# An antibody Fv against thiazole synthase, change by change

The target is thiazole synthase from Alphaproteobacteria.

Target sequence: MTQDPGKGVMINGEHRRVAEGTSIAQMIADIGLDPAKVAVERNLEIVPRSTFGEVMVEDGDEFEIVHFVGGG

Starting design, heavy chain then light chain, each numbered sequentially from its first residue: VH: EVQLVQSGAEVKKPGSSVKVSCKASGYTSTKFNMNWVRQAPGQGLEWMGEIRAYKDEEFYAQKFQGRVTITADKSTSTAYMELSSLRSEDTAVYYCARKDHERKALGAGDYWGQGTTVTVSS VL: DIQMTQSPSSLSASVGDRVTITCRISENNDYIVAWYQQKPGKAPKLLIYANVLLEDGVPSRFSGSGSGTDFTLTISSLQPEDFATYYCQHVTYYPRTFGQGTKLEIK

Predicted complex (target, then binder):
């Protein structure tokens, strides 16, 4: 494997590369979603919205991200 | 295809313990959260605790802290809930509920066992 | 433990009615809520997850809404099979408490 400078993660079942030092809030924005309008599950645990800016993406993380339809 | 099958009904005396099992069938993932929920006759659902089997972490409702132990055996896809120092008010149906890693239920239980009736009486 | 206040505790309605059940949590917008249906003698069945998303196989007359502190389950046109008890559950923090339930009865 060649070394990549970022983190390898799964987002909604798809592999993605995320830059080193990326918060969950930044990751959500990078994929074109509004952090205020999504629910995030990381490794089978709900991430409280208030922590999106503090929780950093780690190598091997598995995310399920869904958009609030009613919040839309 | 996933089914959660729980152990059979139990009649217990006050002060004893009960251990209920919950076995998943038709299932191959080792990444799961298993919840235990009880329901006393005519009452609502009461969350007891959860095991995150992938991380070997357990969480308990304060009401049951010190009396409940939740464990899992990943090799047999079986979870267990043991409640000690039983009292008559522990008479209830006990359910296991599981979120599978491959399901998009976002922290919700999308598979439920059939329930195990535990009766505590003198 | 965080408490969820579910209302009403019981409700009588007719087939074809629109019904709304409400669940309230504290003044924090971190909460993600699931809704369950339970018929007598049966395990609960997941209806709605992530506040608004319909579980596979659940009829489209069921919908969820809300964020922040107030969450609702709506049945747009009540059917005979919908008479049951309904529960909300928050799933963001531990403990993952349930609301007290709403028993929906035929009028």
């Amino acid at each position: 494997m060649t070394q990549d400078p970022g983190k390898g993660v799964m987002i909604n079942g798809e592999h993605r590369r995320v830059a080193e030092g990326t918060s969950i809030a930044q990751m959500i924005a990078d994929i074109g979603l509004d952090p205020a309008k999504v629910a995030v599950e990381r490794n089978l645990e709900i991430v409280p919205r208030s922590t999106f800016g503090e929780v950093m993406v780690e190598d091997g993380d598995e995310f399920e991200i869904v958009h609030f339809v009613g919040g839309g | 295809e996933v089914q959660l099958v729980q152990s059979g009904a139990e009649v217990k005396k006050p002060g004893s313990s009960v251990k209920v099992s919950c076995k998943a069938s038709g299932y191959t993932s080792t990444k799961f959260n298993m919840n235990w929920v009880r329901q006393a006759p005519g009452q609502g659902l009461e969350w007891m605790g959860e095991i995150r089997a992938y991380k070997d972490e357990e969480f308990y409702a304060q009401k049951f802290q010190g009396r409940v132990t939740i464990t899992a055996d990943k090799s047999t896809s079986t979870a267990y809930m043991e409640l000690s120092s039983l009292r008559s008010e522990d008479t209830a149906v006990y359910y296991c509920a599981r979120k599978d890693h491959e399901r998009k239920a976002l922290g919700a239980g999308d598979y439920w066992g059939q329930g195990t009736t535990v009766t505590v009486s003198s | 433990d965080i408490q969820m206040t579910q209302s009403p505790s019981s409700l009588s309605a007719s087939v074809g009615d629109r019904v709304t059940i409400t669940c309230r949590i504290s003044e924090n917008n971190d909460y993600i809520v699931a809704w369950y249906q339970q018929k007598p003698g049966k395990a609960p069945k997941l209806l709605i997850y992530a506040n608004v998303l319909l579980e596979d196989g659940v009829p489209s007359r069921f919908s969820g809404s809300g964020s922040g502190t107030d969450f609702t389950l709506t049945i747009s046109s009540l059917q005979p099979e919908d008479f049951a008890t309904y529960y909300c559950q928050h799933v963001t923090y531990y403990p993952r408490t349930f609301g007290q339930g709403t028993k929906l009865e035929i009028k």

All structures and binding outcomes here were computed by a structure prediction model; nothing was measured in an assay.

## Heavy K31Y/K99F, light A50E/V91Y

With heavy K31Y/K99F and light A50E/V91Y made together, binding was predicted to deteriorate greatly versus the starting design, which stayed the current lead. In that lead, heavy K31 in CDR-H1 formed a salt bridge with target E62, and heavy K99 in CDR-H3 formed one with target E41 while lying against L44. Light A50 and V91 made only slight contact. The mutant's placement was too uncertain to read new contacts. Losing two positive charges that faced acidic residues probably hurt, though the light changes may have contributed.

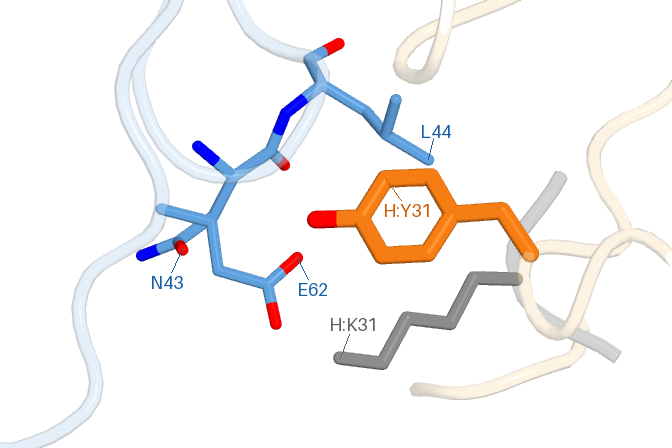
Heavy K31Y laid onto the earlier design's pose near target N43, L44 and E62, with the old side chain gray, the new one orange and the target's residues blue. These views use one predicted model apiece and draw its polar contacts as dashes; a bond that most other predictions lack is treated as absent in the text.

## Heavy K99R, light N29Y/A50S/V52P

Once heavy K99R and light N29Y/A50S/V52P were made, the binder was predicted to grip the target far more loosely than the current lead did, so the lead was kept. Arginine retains the positive charge that K99 offered to target E41. On the light chain, V52 in CDR-L2 had rested against target F68, while N29 and A50 sat at the edge of the contact. No reliable pose emerged, so the contacts don't show which change was costly. Keeping the charge at heavy 99 was not enough to offset the rest.

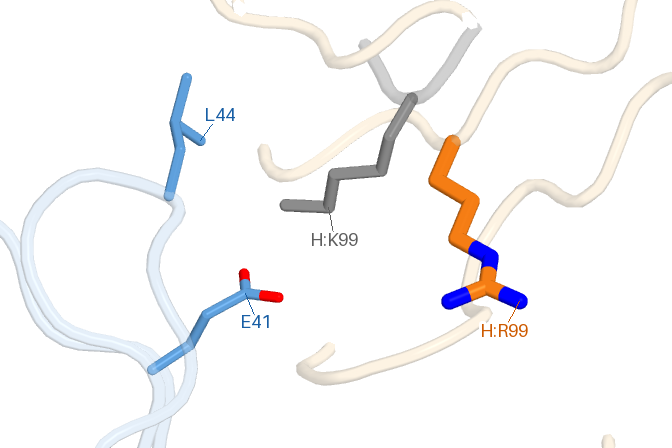
Heavy K99R beside target E41 and L44.

## Heavy N33V, light T92L

This mutant paired heavy N33V with light T92L, and the two appeared in the model to impair binding to the target. The current lead did not change. The side chain of heavy N33, in CDR-H1, had hydrogen-bonded to the backbone of target L44. Light T92, in CDR-L3, had lain against target I46 and P48. Valine cannot make that hydrogen bond, but it can offer L44 a nonpolar surface. With no dependable pose, the loss could not be assigned to either change.

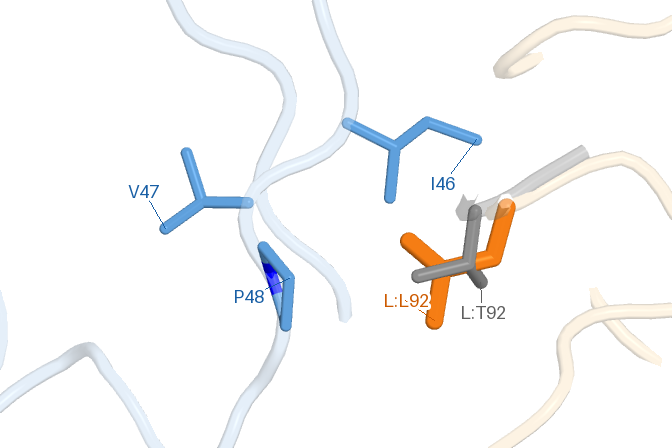
Light T92L beside target I46, V47 and P48.

## Heavy F32T/R52Y, light N29Y/D30L

Edited by heavy F32T/R52Y and light N29Y/D30L, the binder was expected to bind the target much less strongly, and the current lead stood. Heavy R52 in CDR-H2 had made a salt bridge with target E45. Light D30 in CDR-L1 had hydrogen-bonded to target S50 and to the backbone of R49 and S50. Heavy F32 and light N29 had touched the target only lightly. The new contacts were unresolved. One likely contributor is D30L, since leucine's side chain cannot hydrogen-bond, but four changes came together.

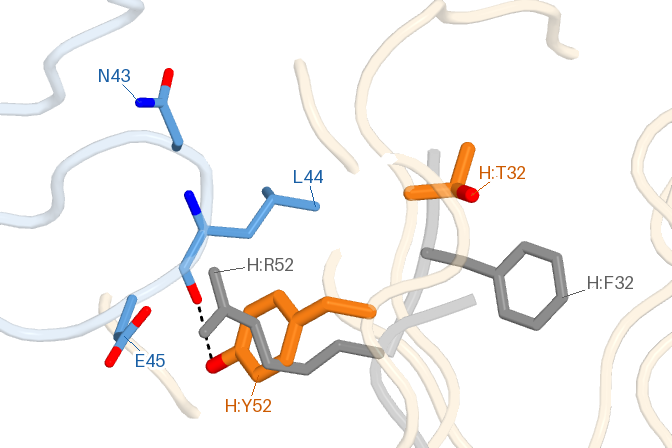
Heavy R52Y and F32T near target N43, L44 and E45.

## Heavy F32L, light V52A

With heavy F32L and light V52A, predicted binding deteriorated versus the current lead, which was retained. Heavy F32 had made a faint contact with target L44, and light V52 had pressed against target F68. Alanine is smaller than valine and so has less nonpolar surface to offer F68, which may account for part of the loss. The mutant's pose was not reliable enough to confirm this.

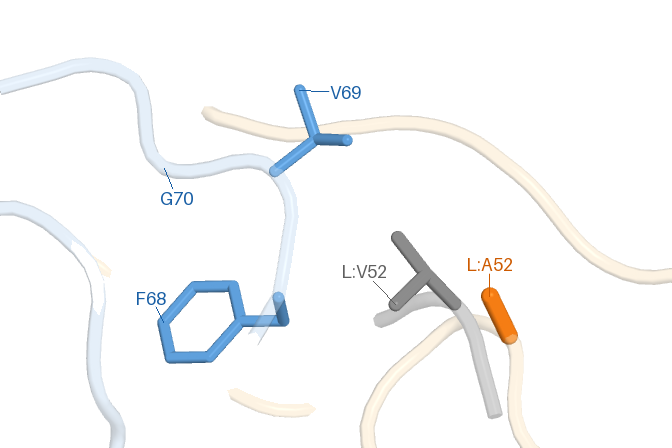
Light V52A near target F68, V69 and G70.

## Light A50F/N51I/T92I/Y93E

Once light A50F/N51I/T92I/Y93E was made, the binder was predicted to grip the target far more loosely than the current lead did. The lead was unchanged. Light N51 had lain against target F68, T92 against I46 and P48, and Y93 against P48, while A50 had only grazed V66 and F68. Phenylalanine is much larger than alanine, so crowding at position 50 is one possible cause. No trustworthy pose was available to test that, and the other three changes remain just as open to suspicion.

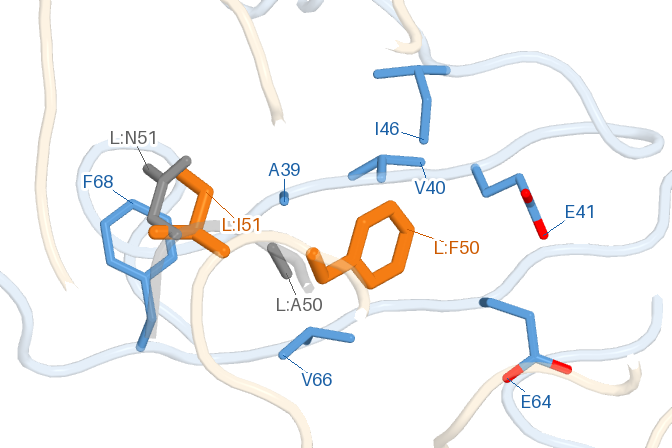
Light A50F and N51I near target A39, V40, E41, I46, E64, V66 and F68.

## Heavy N33V/Y54F

The model was given heavy N33V/Y54F, and the pair appeared to enhance binding to the target. This mutant became the current lead. V33 gave up the hydrogen bond to the L44 backbone but settled against L44 itself. F54, in CDR-H2, joined it there, where Y54 had made no steady contact. Nearby, heavy R52 gained side-chain hydrogen bonds to the backbone of target N43 and L44. Two nonpolar side chains probably suit L44 well. N33V had also appeared in a weaker mutant beside light T92L, so its effect depends on its company or is modest.

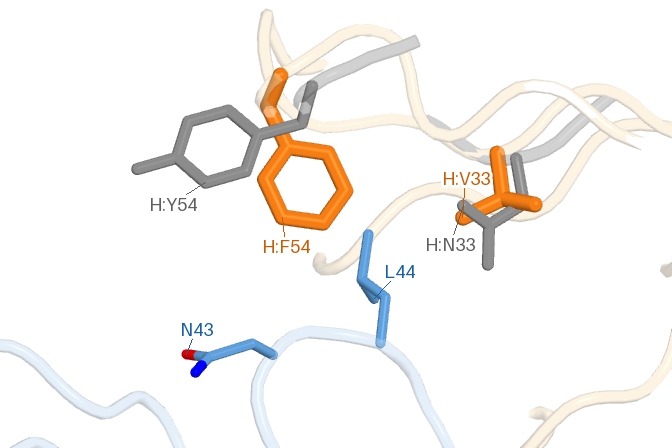
Heavy Y54F and N33V beside target N43 and L44.

## Heavy R52N/H101R

Edited by heavy R52N/H101R, the binder was expected to bind the target more strongly, and it became the current lead. N52 kept a hydrogen bond to the N43 backbone but lost R52's salt bridge with target E45. Heavy K55 then formed a salt bridge with E45. In CDR-H3, H101 had touched L44, whereas R101 formed a salt bridge with target E62. The gain plausibly reflects positive charge still being matched to both acidic residues, though the two changes were not separated.

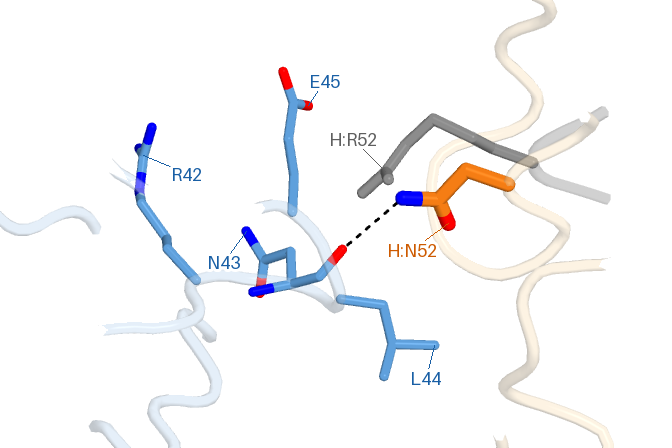
Heavy R52N near target R42, N43, L44 and E45.

## Heavy K104P, light T92L

With heavy K104P and light T92L, predicted binding deteriorated greatly versus the current lead, which was kept. Heavy K104 in CDR-H3 had lightly touched target E64; P104 lay against V66 instead. Light L92 kept T92's contacts with I46 and P48. Elsewhere, light D30 lost its hydrogen bonds to S50, and heavy K99 drew away from L44. Proline carries no positive charge to offer E64, which may have mattered, but T92L was present too.

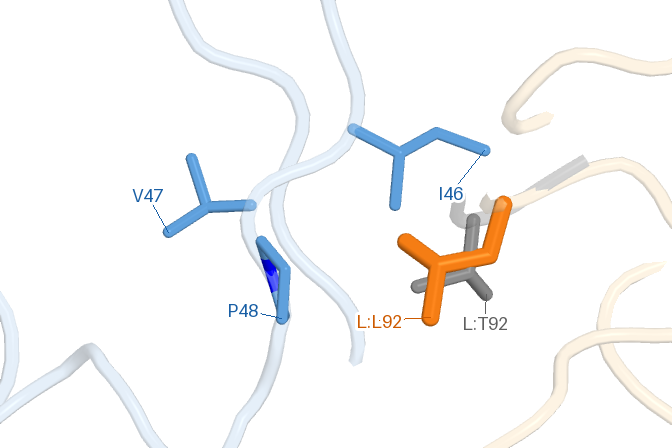
Light T92L beside target I46, V47 and P48.

## Heavy V33I, light D30G/N51G

Once heavy V33I and light D30G/N51G were made, the binder was predicted to grip the target far more loosely than the current lead did, and the lead stayed in place. Heavy I33 still rested against target L44. Light G30 lost all of D30's contacts with P48, R49 and S50, and light G51 lost N51's contact with F68. Glycine has no side chain to replace either set, which probably explains much of the drop. The two glycines were not tested apart.

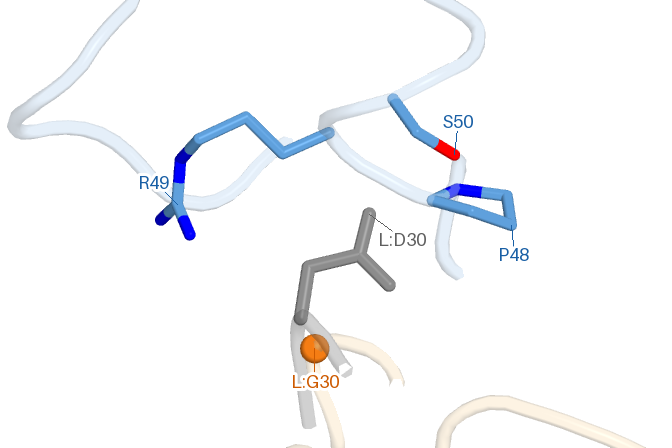
Light D30G near target P48, R49 and S50.

## Heavy N52Q/R103M, light Y93V

The modelled mutant carried heavy N52Q/R103M and light Y93V, which together appeared to impair binding to the target severely. The current lead was not replaced. Heavy N52 had hydrogen-bonded to the N43 backbone, and light Y93 had lain against P48; heavy R103 had made no steady contact. Glutamine has the same polar group as asparagine on a longer side chain, so it may not have fitted the same spot. The pose was too uncertain to say more.

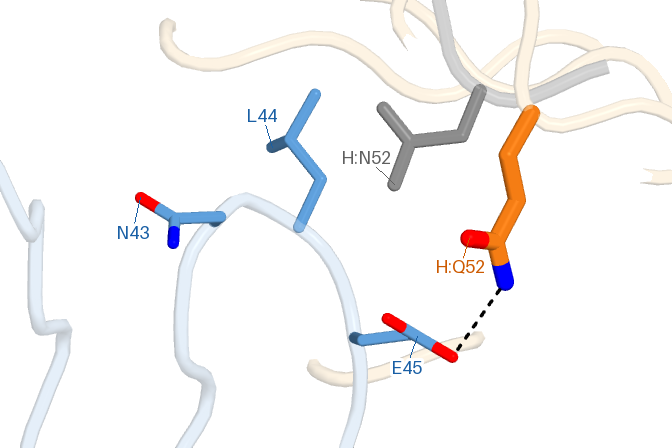
Heavy N52Q near target N43, L44 and E45.

## Light T92L/Y94H

Edited by light T92L/Y94H, the binder was expected to bind the target less strongly, so the current lead remained. L92 held the same contacts with target I46 and P48 as T92. H94 lost the faint contact Y94 had made with E45, and light D30 lost its hydrogen bonds to S50. The direct contacts at the two changed positions hardly explain the result, and the D30 losses are only a possible link.

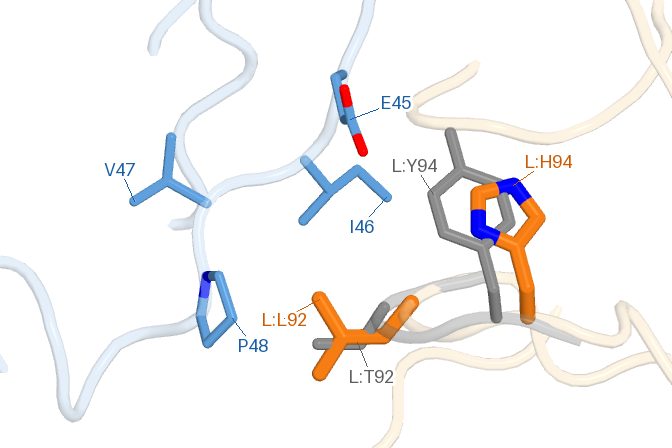
Light T92L and Y94H near target E45, I46, V47 and P48.

## Heavy F32Y/K55I, light I32L/Y94H

With heavy F32Y/K55I and light I32L/Y94H, predicted binding improved over the current lead, and this mutant replaced it. Heavy Y32, light L32 and light H94 largely kept their predecessors' contacts. Heavy I55 gave up K55's salt bridge with target E45, but N52 gained a hydrogen bond with E45 and F59 moved against it. Those gains may have compensated for the lost charge pair. Against them, F54 left L44 and heavy E50 came near E45, a like charge. The contacts explain the improvement only in part.

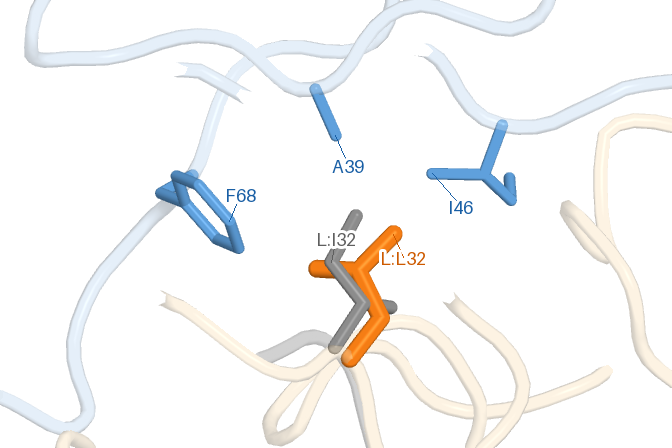
Light I32L near target A39, I46 and F68.

## Light L53K/T92F

Once light L53K/T92F was made, the binder was predicted to grip the target far more loosely than the current lead did. The lead carried on unchanged. In CDR-L2, L53 had lain against target V66, while K53 scarcely reached it. F92 kept the contact with I46 and added P48. A charged lysine is a poor match for nonpolar V66, a likely part of the loss, although T92F could also have contributed.

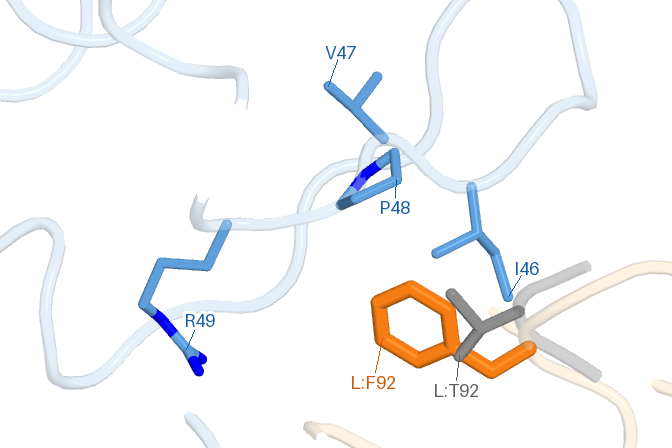
Light T92F near target I46, V47, P48 and R49.

## Heavy R101V, light L53W/Y93E

The model took heavy R101V with light L53W/Y93E, and the set appeared to enhance binding to the target. It became the current lead. Heavy V101 lost R101's salt bridges with E62 and E64 but stayed against L44 and E62. Light W53 lay against target H67 and hydrogen-bonded to its backbone, while light E93 lost Y93's contact with P48. Heavy F54 returned to L44. Tryptophan's large aromatic surface probably helped at H67, though the three changes were not isolated.

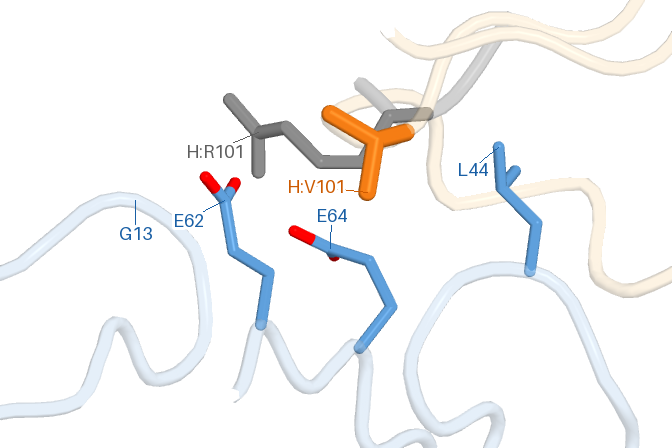
Heavy R101V near target G13, L44, E62 and E64.

## Heavy Y32F/V101F

Edited by heavy Y32F/V101F, the binder was expected to bind the target much less strongly, and the current lead was kept. F32 made the same faint contact with L44 as Y32, and F101 still lay against L44 and E62. Heavy F54, however, lost its contact with L44. Phenylalanine is bulkier than valine and may have crowded position 101, but the contacts alone do not account for so large a drop.

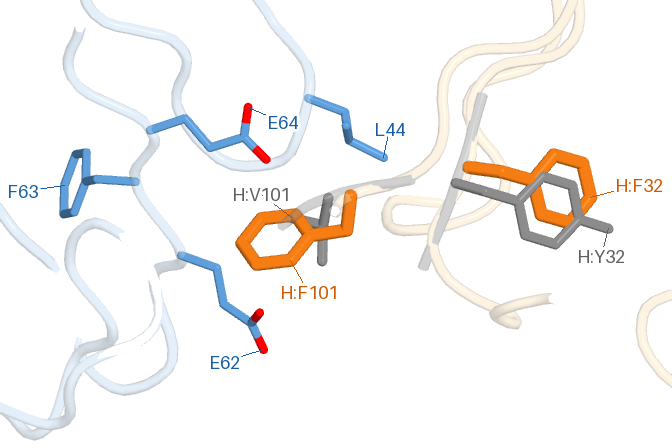
Heavy V101F and Y32F near target L44, E62, F63 and E64.

## The best design

The best design overall was the mutant that added heavy R101V and light L53W/Y93E. It was predicted to bind far better than the starting design.

Final design, heavy chain then light chain: VH: EVQLVQSGAEVKKPGSSVKVSCKASGYTSTKYVMNWVRQAPGQGLEWMGEINAFIDEEFYAQKFQGRVTITADKSTSTAYMELSSLRSEDTAVYYCARKDVERKALGAGDYWGQGTTVTVSS VL: DIQMTQSPSSLSASVGDRVTITCRISENNDYLVAWYQQKPGKAPKLLIYANVWLEDGVPSRFSGSGSGTDFTLTISSLQPEDFATYYCQHVTEHPRTFGQGTKLEIK

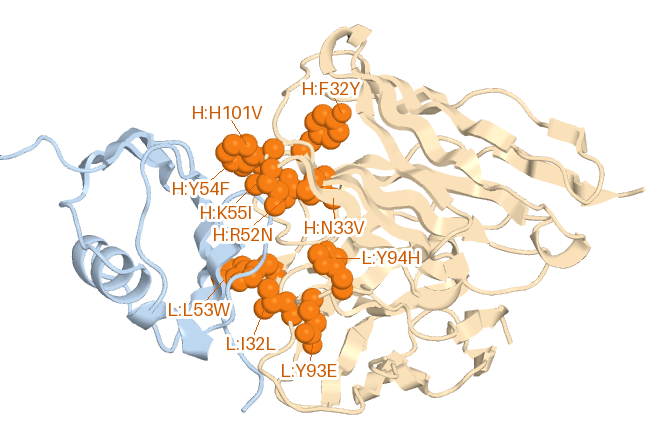
The whole final complex, with the target pale blue, the binder pale orange and the side chains that differ from the start shown as orange spheres.

## What this target wants from a binder

The predictions favor a heavy chain that answers the target's acidic residues with positive charge. In the final model, K31 pairs with E62, K99 with E41 and K104 with E64. Every mutant that altered one of these lysines ranked far worse, even with K99R, but always alongside other changes. E45 was served differently, by a hydrogen bond from N52 and by contact with I55 and F59.

Around L44, the predictions favor nonpolar side chains of moderate fit: V33, F54 and V101. Both arginine and valine appeared at 101 in improved mutants, while phenylalanine did not.

On the light chain, D30 is best left acidic, since it pairs with target R49 in the final model and both replacements, leucine and glycine, came with large losses. L32 suits the nonpolar patch of A39, I46 and F68. W53 suits H67, where lysine looked unsuitable. N51 and V52 support F68 and V69, and no replacement tried at either was in an improved mutant. T92 is also best kept: leucine, isoleucine and phenylalanine all appeared only in weaker mutants, though never alone.

What to avoid, then, is removing charge opposite the acidic residues, placing charge against V66, or trimming D30 and N51 to glycine. Most changes were tested in groups, so these remain preferences to test singly.